# Mutating a minibinder against N-(5'-phosphoribosyl)anthranilate isomerase

The target is N-(5'-phosphoribosyl)anthranilate isomerase from Burkholderiales.

Target sequence: MTDRDLHRTRIKLCGLSRQADVEHAVELGADAVGFVFYPPSPRSVSVSQAVELTRYVPPLVSSVGLFVNATPEWIREVTSVVPLTLLQFHGDETPEQCAELAAIAGLPYWRAVRVGPDAAASDLLESSLNYAAADGILLDALVEGFGGGGRVFDWSFIPTDLGHRAVLSGGLNAQNVSEAIRRVRPYAVDVSSGIEVPGAKGVKDPARMAAFVRAVRAADAE

Starting binder sequence: MTAKEQLLAYVEAQLRTTAANYRKHGVSLEVFARDVRYDYAEEFQEYPEAYDIFLKVLEEERRR

A model of the two together, with the target as the first chain:
Amino acid sequence: MTDRDLHRTRIKLCGLSRQADVEHAVELGADAVGFVFYPPSPRSVSVSQAVELTRYVPPLVSSVGLFVNATPEWIREVTSVVPLTLLQFHGDETPEQCAELAAIAGLPYWRAVRVGPDAAASDLLESSLNYAAADGILLDALVEGFGGGGRVFDWSFIPTDLGHRAVLSGGLNAQNVSEAIRRVRPYAVDVSSGIEVPGAKGVKDPARMAAFVRAVRAADAE
Amino acid sequence: MTAKEQLLAYVEAQLRTTAANYRKHGVSLEVFARDVRYDYAEEFQEYPEAYDIFLKVLEEERRR
């Protein structure tokens, strides 16, 4: 038995805005739950909502705050009262901006890197080096297929070492997450839209949440 | 009303609300369009009519 036989893919369920969805995510055994602090988003939560929702997150589940180009003032306002354990920077933040915002909060952070259909392995390696101070890299796959074309994102071009350290995100669902895990063996997988009620962004579907978690566990058991 | 018609109605309502929120917070129409294309990829793949709705909302926002 090798160290790979003990691999356990961590699960982040993101964009939670309802108590029932938080409680269900915790019951399913998510390693992390995500709250969006980007007011334009249909998934956004207010500071007061997040204070209430985090009451339902037990100590062994991470509460992650997702930010998009937040000001230092916004980071301070949220993190001073919401008991987050991890930040996720998902905008256009530079390495220096990420470090500044994280220092204000006194928290570790993940840096999201958008991975387009034309991205090369060298682009991913360069991004990883630029954000080497981050506590983790989240690879946000940009899925082609709008207008009915449908394409499967090809995880195979991700450099092996980077893949093992990465959080995979973007376009994941119960139908495709096992393949992503088999190919990459990532640190974690992250899902938002793939566990939602179709057409109702910000509202999670309990059956889709359960199916996603089952698919991750099944892929690890192979 | 069919399940498809119901879903398309929800998509339209949510897109219009999201567009208004982006405008209210001073976020560009370009960023709105980018974010919607990735966030609604499943709906657009499954229902091409949903993409037509998005283009309609986008054009209306351009004219404001």

All structures and binding effects here are computed rather than measured, and may be mistaken.

## 1. p.Gln14Glu/p.Tyr38Phe

Bottom line on p.Gln14Glu/p.Tyr38Phe: far poorer predicted binding than the template, meaning the best design so far, here the starting binder. Glu14 keeps glutamine's hydrogen bond to the backbone of target Lys201 but trades target Ala200 for Pro42, while binder Glu43 stops nestling against target Gly199. Phe38 rests on target Leu142 as tyrosine did. Either the added charge or the missing hydroxyl could be responsible, and neither mutation is kept.

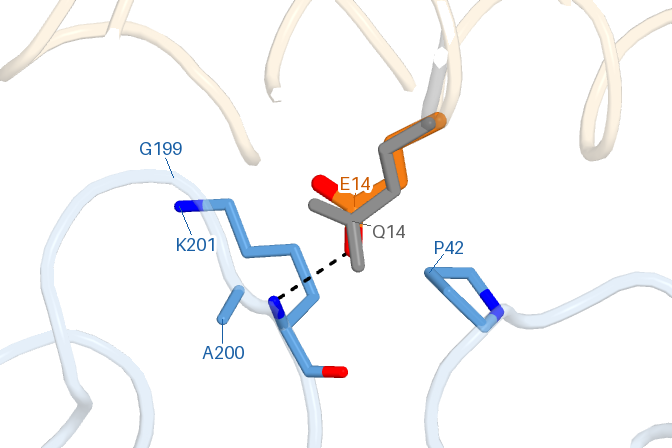
The p.Gln14Glu site, with the old side chain in gray, the new one in orange, and target Pro42, Gly199, Ala200 and Lys201 in blue. Only one of the repeated predictions is pictured each time, with dashes for its possible hydrogen bonds; the text follows the consensus of the predictions, so the two can differ.

## 2. p.Glu43Ile

What p.Glu43Ile produces is much weaker predicted binding. The template's Glu43 lies against target Gly199, hydrogen-bonds to its backbone and forms a salt bridge with target Lys201. Isoleucine's hydrocarbon side chain can supply neither polar interaction and only grazes Gly199. The neighbouring bridge from binder Glu42 to target Arg208 also disappears, suggesting that Glu43 helps position this stretch of helix 2. Glutamate stays.

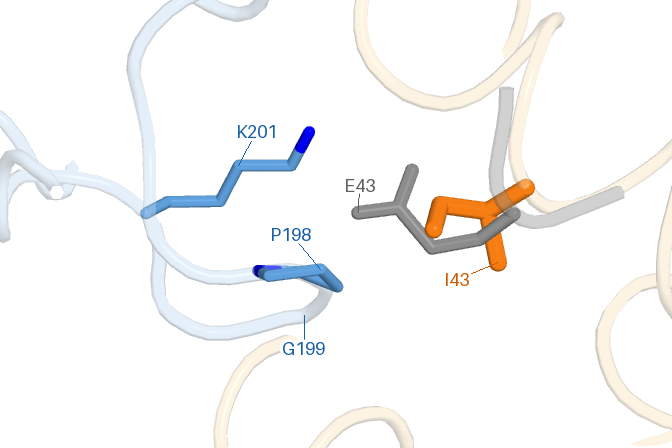
The p.Glu43Ile site, with target Pro198, Gly199 and Lys201.

## 3. p.Leu7Asp/p.Glu42Met

For the p.Leu7Asp/p.Glu42Met mutant, predicted affinity declines steeply. In helix 1, binder Leu7 offers a nonpolar surface to target Pro198, while in helix 2, Glu42 pairs with target Arg208. Neither replacement holds a lasting contact. A hydrophobic contact and a salt bridge vanish together, so their costs cannot be separated. The template stands.

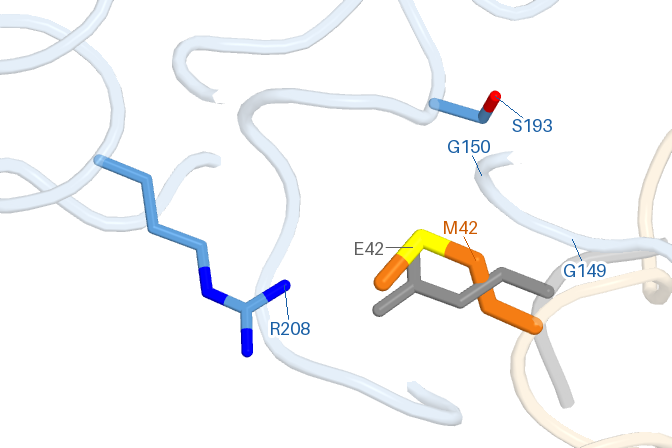
The p.Glu42Met site, with target Gly149, Gly150, Ser193 and Arg208.

## 4. p.Arg34Gly/p.Tyr51Ser

Seemingly, the p.Arg34Gly/p.Tyr51Ser mutant's modelled affinity is lower than the template's. Removing binder Arg34 takes a positive charge away from target Arg114, which should relieve repulsion, but glycine tends to destabilize helices. Meanwhile, Ser51 in helix 3 loses tyrosine's contact with target Phe146, and binder Phe44 parts from that ring too. Lost aromatic packing or a looser helix may outweigh any relief, and both mutations are dropped.

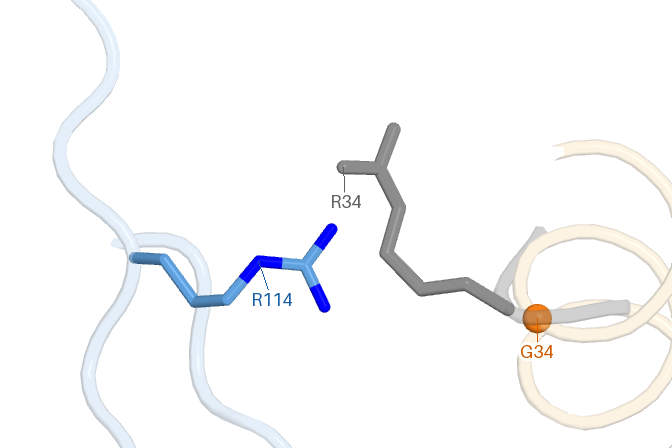
The p.Arg34Gly site, with target Arg114.

## 5. p.Asp39Met

What happens to predicted binding with p.Asp39Met is that it roughly stays put. This helix 2 position gives up its salt bridge with target Arg43 and its packing against target Lys201, and methionine leans on target Pro42 instead. The hydrogen bond to Lys201 survives, since it uses the binder's backbone. New nonpolar contact plausibly offsets the lost charge pair, but with no gain, Asp39 remains.

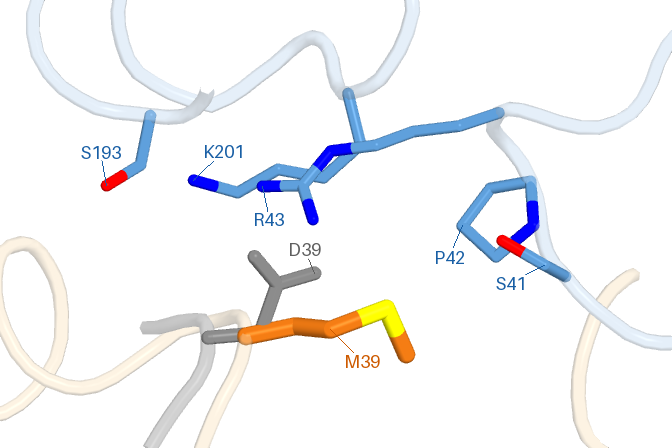
The p.Asp39Met site, with target residues including Pro42, Arg43 and Lys201.

## 6. p.Leu7Gln/p.Gln14Ser

The verdict on p.Leu7Gln/p.Gln14Ser is reduced predicted binding. Gln7 only skims target Pro198, where leucine sat snugly. Ser14, probably too short, loses glutamine's packing against target Ala200 and Lys201 and its hydrogen bond to the Lys201 backbone. Binder Glu43 also eases off target Gly199. New contacts with target Pro40, Glu144 and Gly145 apparently fail to compensate, so the template is unchanged.

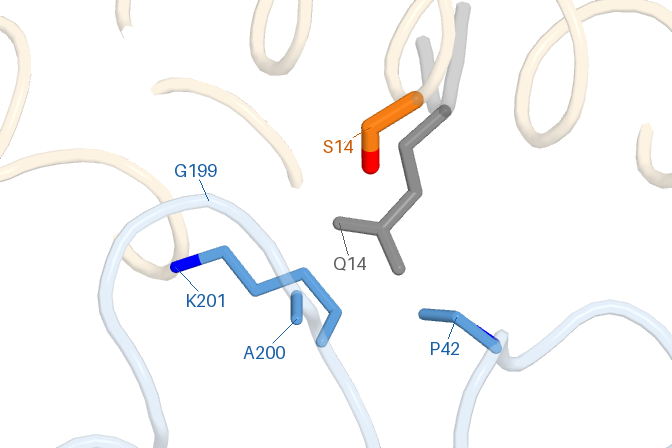
The p.Gln14Ser site, with target Pro42, Gly199, Ala200 and Lys201.

## 7. p.Glu46Leu

Bottom line on p.Glu46Leu: improved predicted binding. Neither side chain at this helix 2 position steadily touches the target, so direct contact does not explain the gain. Nearby, however, binder Ala41 now meets target Glu144, and binder Gln45 meets target Gly145. Leucine may subtly change how the helix sits against that loop. This mutant becomes the template.

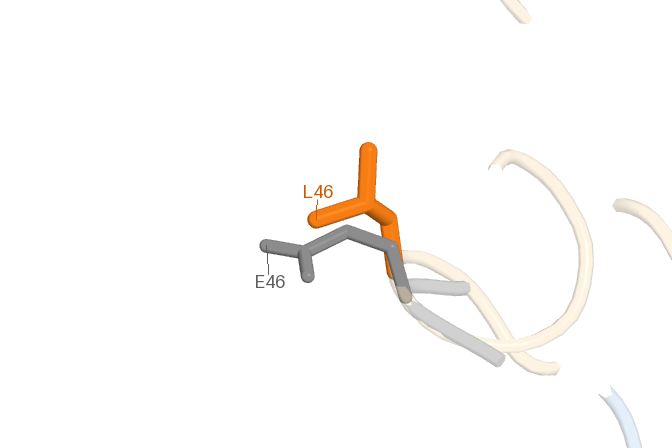
The p.Glu46Leu site, with no target residue near enough to be drawn.

## 8. p.Val11Ala

What p.Val11Ala produces is essentially unaltered predicted binding. Valine and alanine at this helix 1 position both merely brush target Gly199, so valine's extra bulk seems to contribute little to the interface. The template keeps Val11.

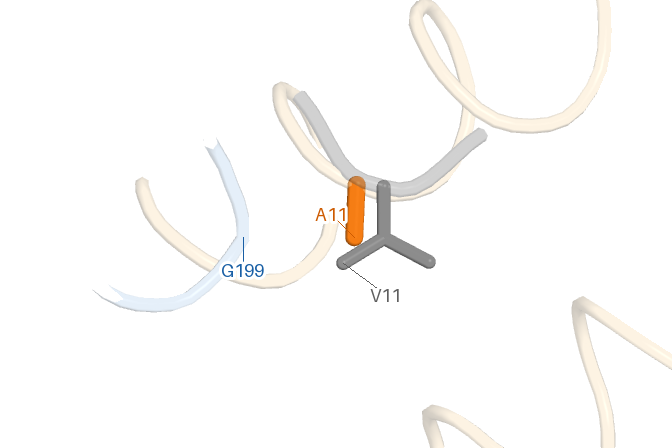
The p.Val11Ala site, with target Gly199.

## 9. p.Tyr10His

For the p.Tyr10His mutant, computed affinity holds about steady. The template's Tyr10, in helix 1, hardly reaches target Gly199, whereas histidine hydrogen-bonds to that residue's backbone and lies against target Ala200. The richer contacts bring no evident benefit, perhaps because a polar group must give up bonds to water to make them. His10 is not adopted.

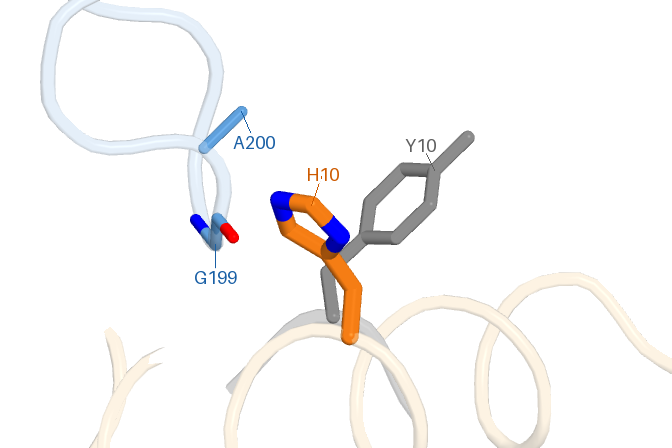
The p.Tyr10His site, with target Gly199 and Ala200.

## 10. p.Arg34Lys/p.Glu42Gln

Seemingly, the p.Arg34Lys/p.Glu42Gln mutant's predicted affinity is far lower than the template's. Lys34 still puts a positive charge near target Arg114. Neutral Gln42 exchanges the salt bridge with target Arg208 for a hydrogen bond to the backbone of target Gly171. Binder Tyr38 gains a hydrogen bond to target Asp140 but leaves Val143 and Glu144, and binder Ala41 leaves Glu144 too. The lost charge is a likely cause, though it is not isolated. Both mutations are discarded.

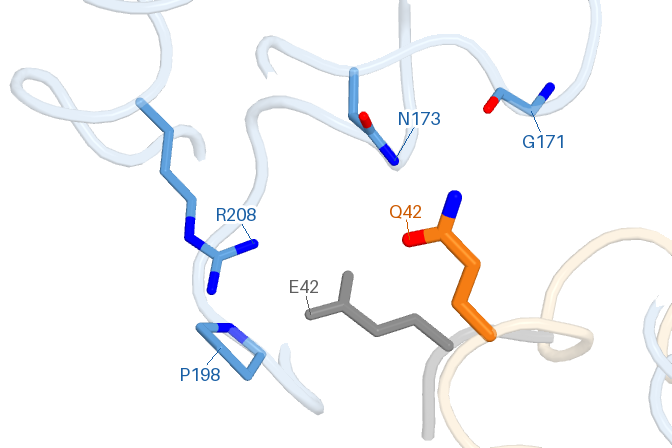
The p.Glu42Gln site, with target Gly171, Asn173, Pro198 and Arg208.

## 11. p.Tyr10Asp/p.His25Tyr

With p.Tyr10Asp/p.His25Tyr, predicted binding goes up. Asp10, like the tyrosine before it, makes only glancing contact with target Gly199. Further along helix 1, Tyr25 covers target Pro39 and Pro40, as histidine did. Tyrosine's larger ring may stack better on prolines, but the unchanged partners leave the gain unexplained, and neither mutation can claim it alone. Both join Leu46 in the template.

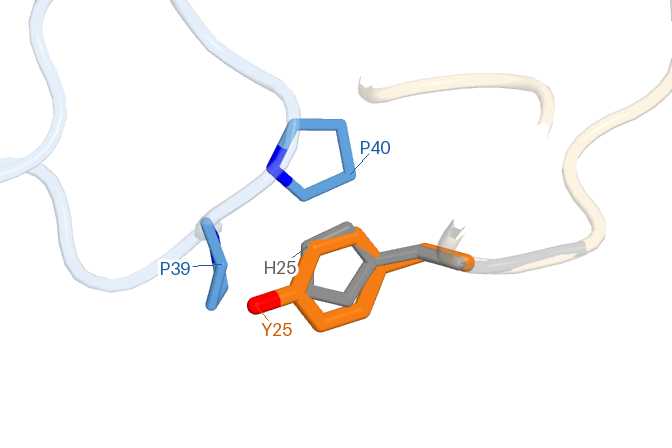
The p.His25Tyr site, with target Pro39 and Pro40.

## 12. p.Tyr25His/p.Glu43Met

The verdict on p.Tyr25His/p.Glu43Met is greatly reduced predicted binding. The restored His25 still meets target Pro39 and Pro40. Met43 retains contact with target Pro198 but loses glutamate's hydrogen bond to Gly199 and salt bridge with Lys201. Binder Asp39 picks up a bridge to that lysine without rescuing the design. The result echoes mutant 2, although the reversion at position 25 may contribute. The template stands.

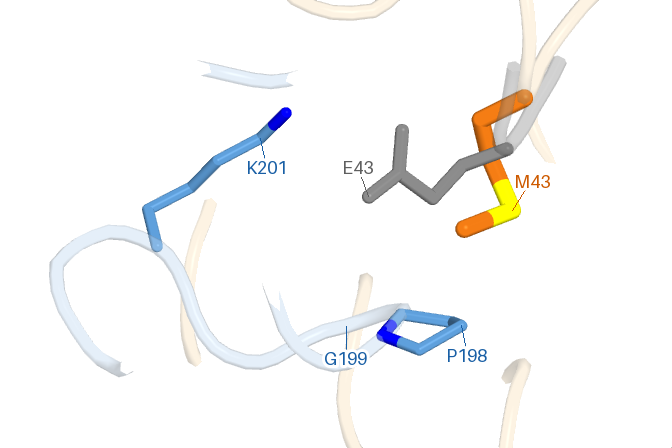
The p.Glu43Met site, with target Pro198, Gly199 and Lys201.

## 13. p.Tyr22Met/p.Glu43Leu

Bottom line on p.Tyr22Met/p.Glu43Leu: much poorer modelled binding. Met22 in helix 1 preserves tyrosine's contact with target Pro40, but Leu43 loses glutamate's polar interactions and scarcely reaches target Gly199. As with isoleucine, the bridge from binder Glu42 to target Arg208 breaks, and here binder Asp39 also loses its packing against target Lys201. Position 43 is the likelier culprit, and neither mutation is retained.

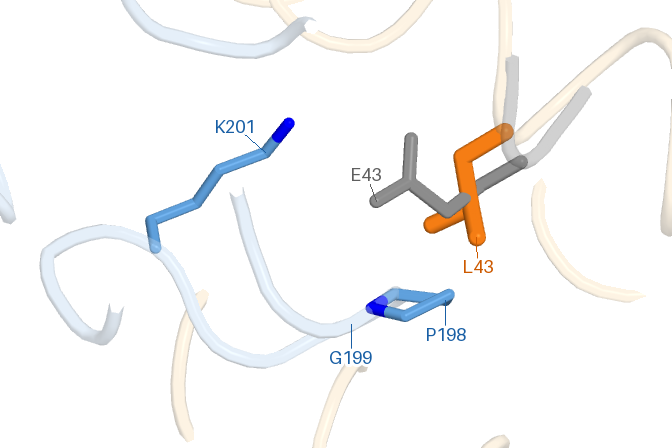
The p.Glu43Leu site, with target Pro198, Gly199 and Lys201.

## 14. p.Tyr25Leu/p.Val27Met

What p.Tyr25Leu/p.Val27Met produces is far weaker predicted binding. Leu25 still touches target Pro39 and Pro40, and Met27, in a binder loop, presses against target Tyr38 and Pro40, which valine only brushed. Binder Asp35 gains a hydrogen bond to target Tyr38. However, binder Asn21 leaves target Pro40, and the binder's own Tyr38 shifts from target Val143 and Glu144 to Asp140. Losing the flat ring or adding loop bulk may reseat the binder unfavourably. The template is unchanged.

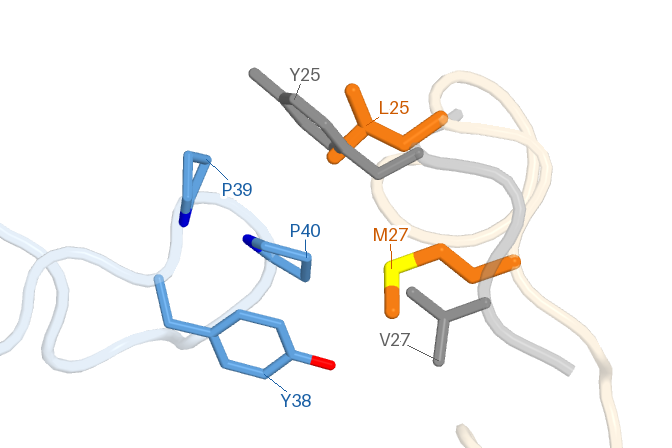
The p.Tyr25Leu/p.Val27Met sites, with target Tyr38, Pro39 and Pro40.

## 15. p.Arg34Tyr/p.Glu42Trp

For the p.Arg34Tyr/p.Glu42Trp mutant, expected affinity declines sharply. Tyr34 removes the like charge near target Arg114 and reaches target Leu142. Trp42 lies against target Pro198 and Arg208 but cannot form glutamate's salt bridge. Binder Tyr38 trades target Glu144 for Asp140, and binder Asp39 loses packing against target Lys201. Added aromatic surface appears to be a poor substitute for the charge pair, though either mutation could be harmful. Neither is kept.

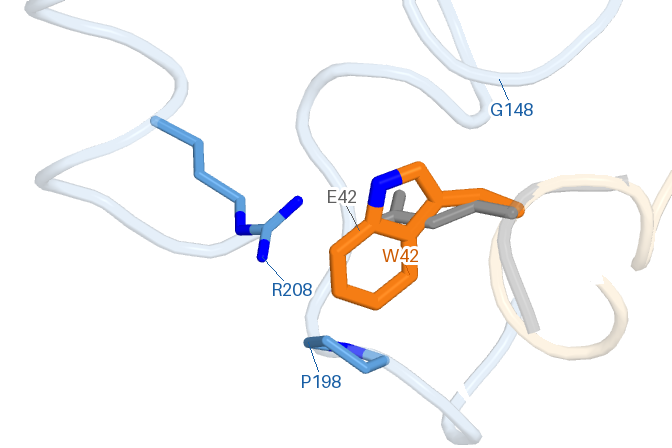
The p.Glu42Trp site, with target Gly148, Pro198 and Arg208.

## 16. p.Tyr38Val/p.Glu43Pro

Seemingly, the p.Tyr38Val/p.Glu43Pro mutant's computed affinity is much lower than the template's. Binder Tyr38 spreads across target Leu142, Val143 and Glu144, which the short valine only skims. Pro43 forfeits the hydrogen bond to target Gly199 and the bridge to Lys201, and, lacking a backbone amide hydrogen, may also distort helix 2. Each change has a plausible cost, and both are rejected.

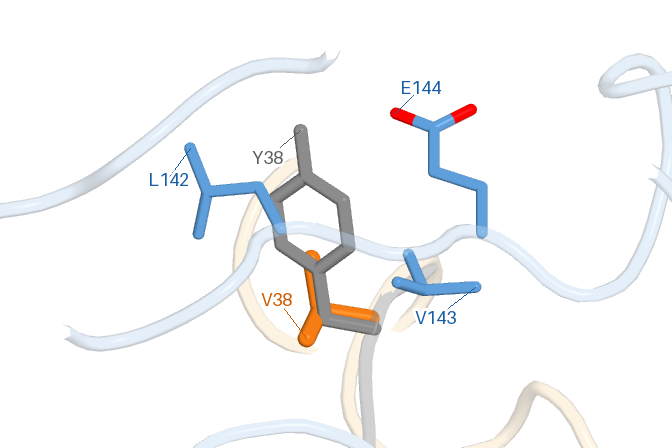
The p.Tyr38Val site, with target Leu142, Val143 and Glu144.

## 17. p.Tyr25Leu/p.Glu42Ser

With p.Tyr25Leu/p.Glu42Ser, predicted binding goes down a long way. Ser42 loses the bridge to target Arg208 and finds no stable partner. Leu25 stays on target Pro39 and Pro40, yet binder Asn21 leaves Pro40, and binder Tyr38 leaves target Val143 and Glu144. The same contacts vanish in mutant 14, hinting that leucine contributes, although it is never tested alone. The template stands.

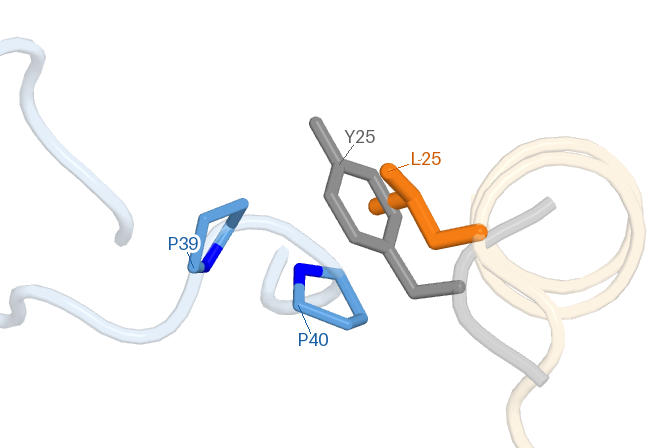
The p.Tyr25Leu site, with target Pro39 and Pro40.

## What this target wants from a binder

The best design overall is mutant 11, which carries p.Tyr10Asp/p.His25Tyr/p.Glu46Leu and is predicted to bind better than the starting binder, with a confidently modelled interface.

Final sequence: MTAKEQLLADVEAQLRTTAANYRKYGVSLEVFARDVRYDYAEEFQLYPEAYDIFLKVLEEERRR

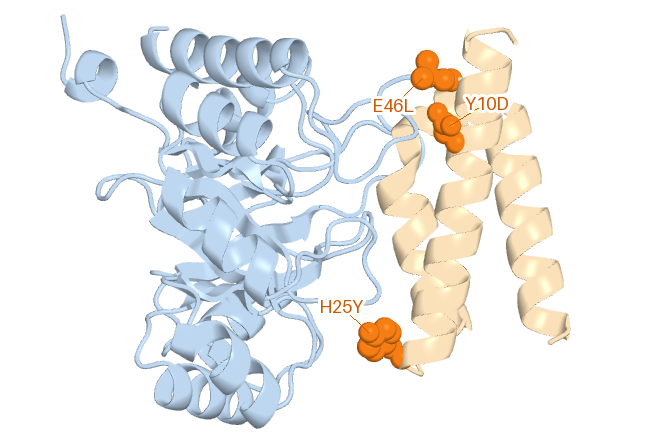
The whole final complex, with the target in pale blue, the binder in pale orange and the side chains that differ from the start as orange spheres.

Above all, the predictions favor glutamates at binder positions 42 and 43 in helix 2. Glu43 engages target Lys201 and the Gly199 backbone, and replacing it alone with isoleucine is very costly. Glu42 pairs with target Arg208, and every mutant that replaces it fares far worse, though each carries a second mutation. Not every salt bridge matters equally, since binder Asp39 can give way to methionine.

Around these charges, the predictions favor side chains that fit against the target's loops: Leu7 on target Pro198, Gln14 reaching the backbone of target Lys201, Tyr25 over target Pro39 and Pro40, and Tyr38 along target Leu142 to Glu144. These preferences are inferred from paired mutations. Binder Leu46 helps, apparently indirectly, while positions 10 and 11 tolerate the changes tried.

The predictions argue against nonpolar residues at position 43, uncharged ones at 42, and shortening the side chains at 14 or 38. They also give no support to leucine at 25 or to removing Arg34 together with an existing contact. Extra contacts alone are no assurance of better predicted binding.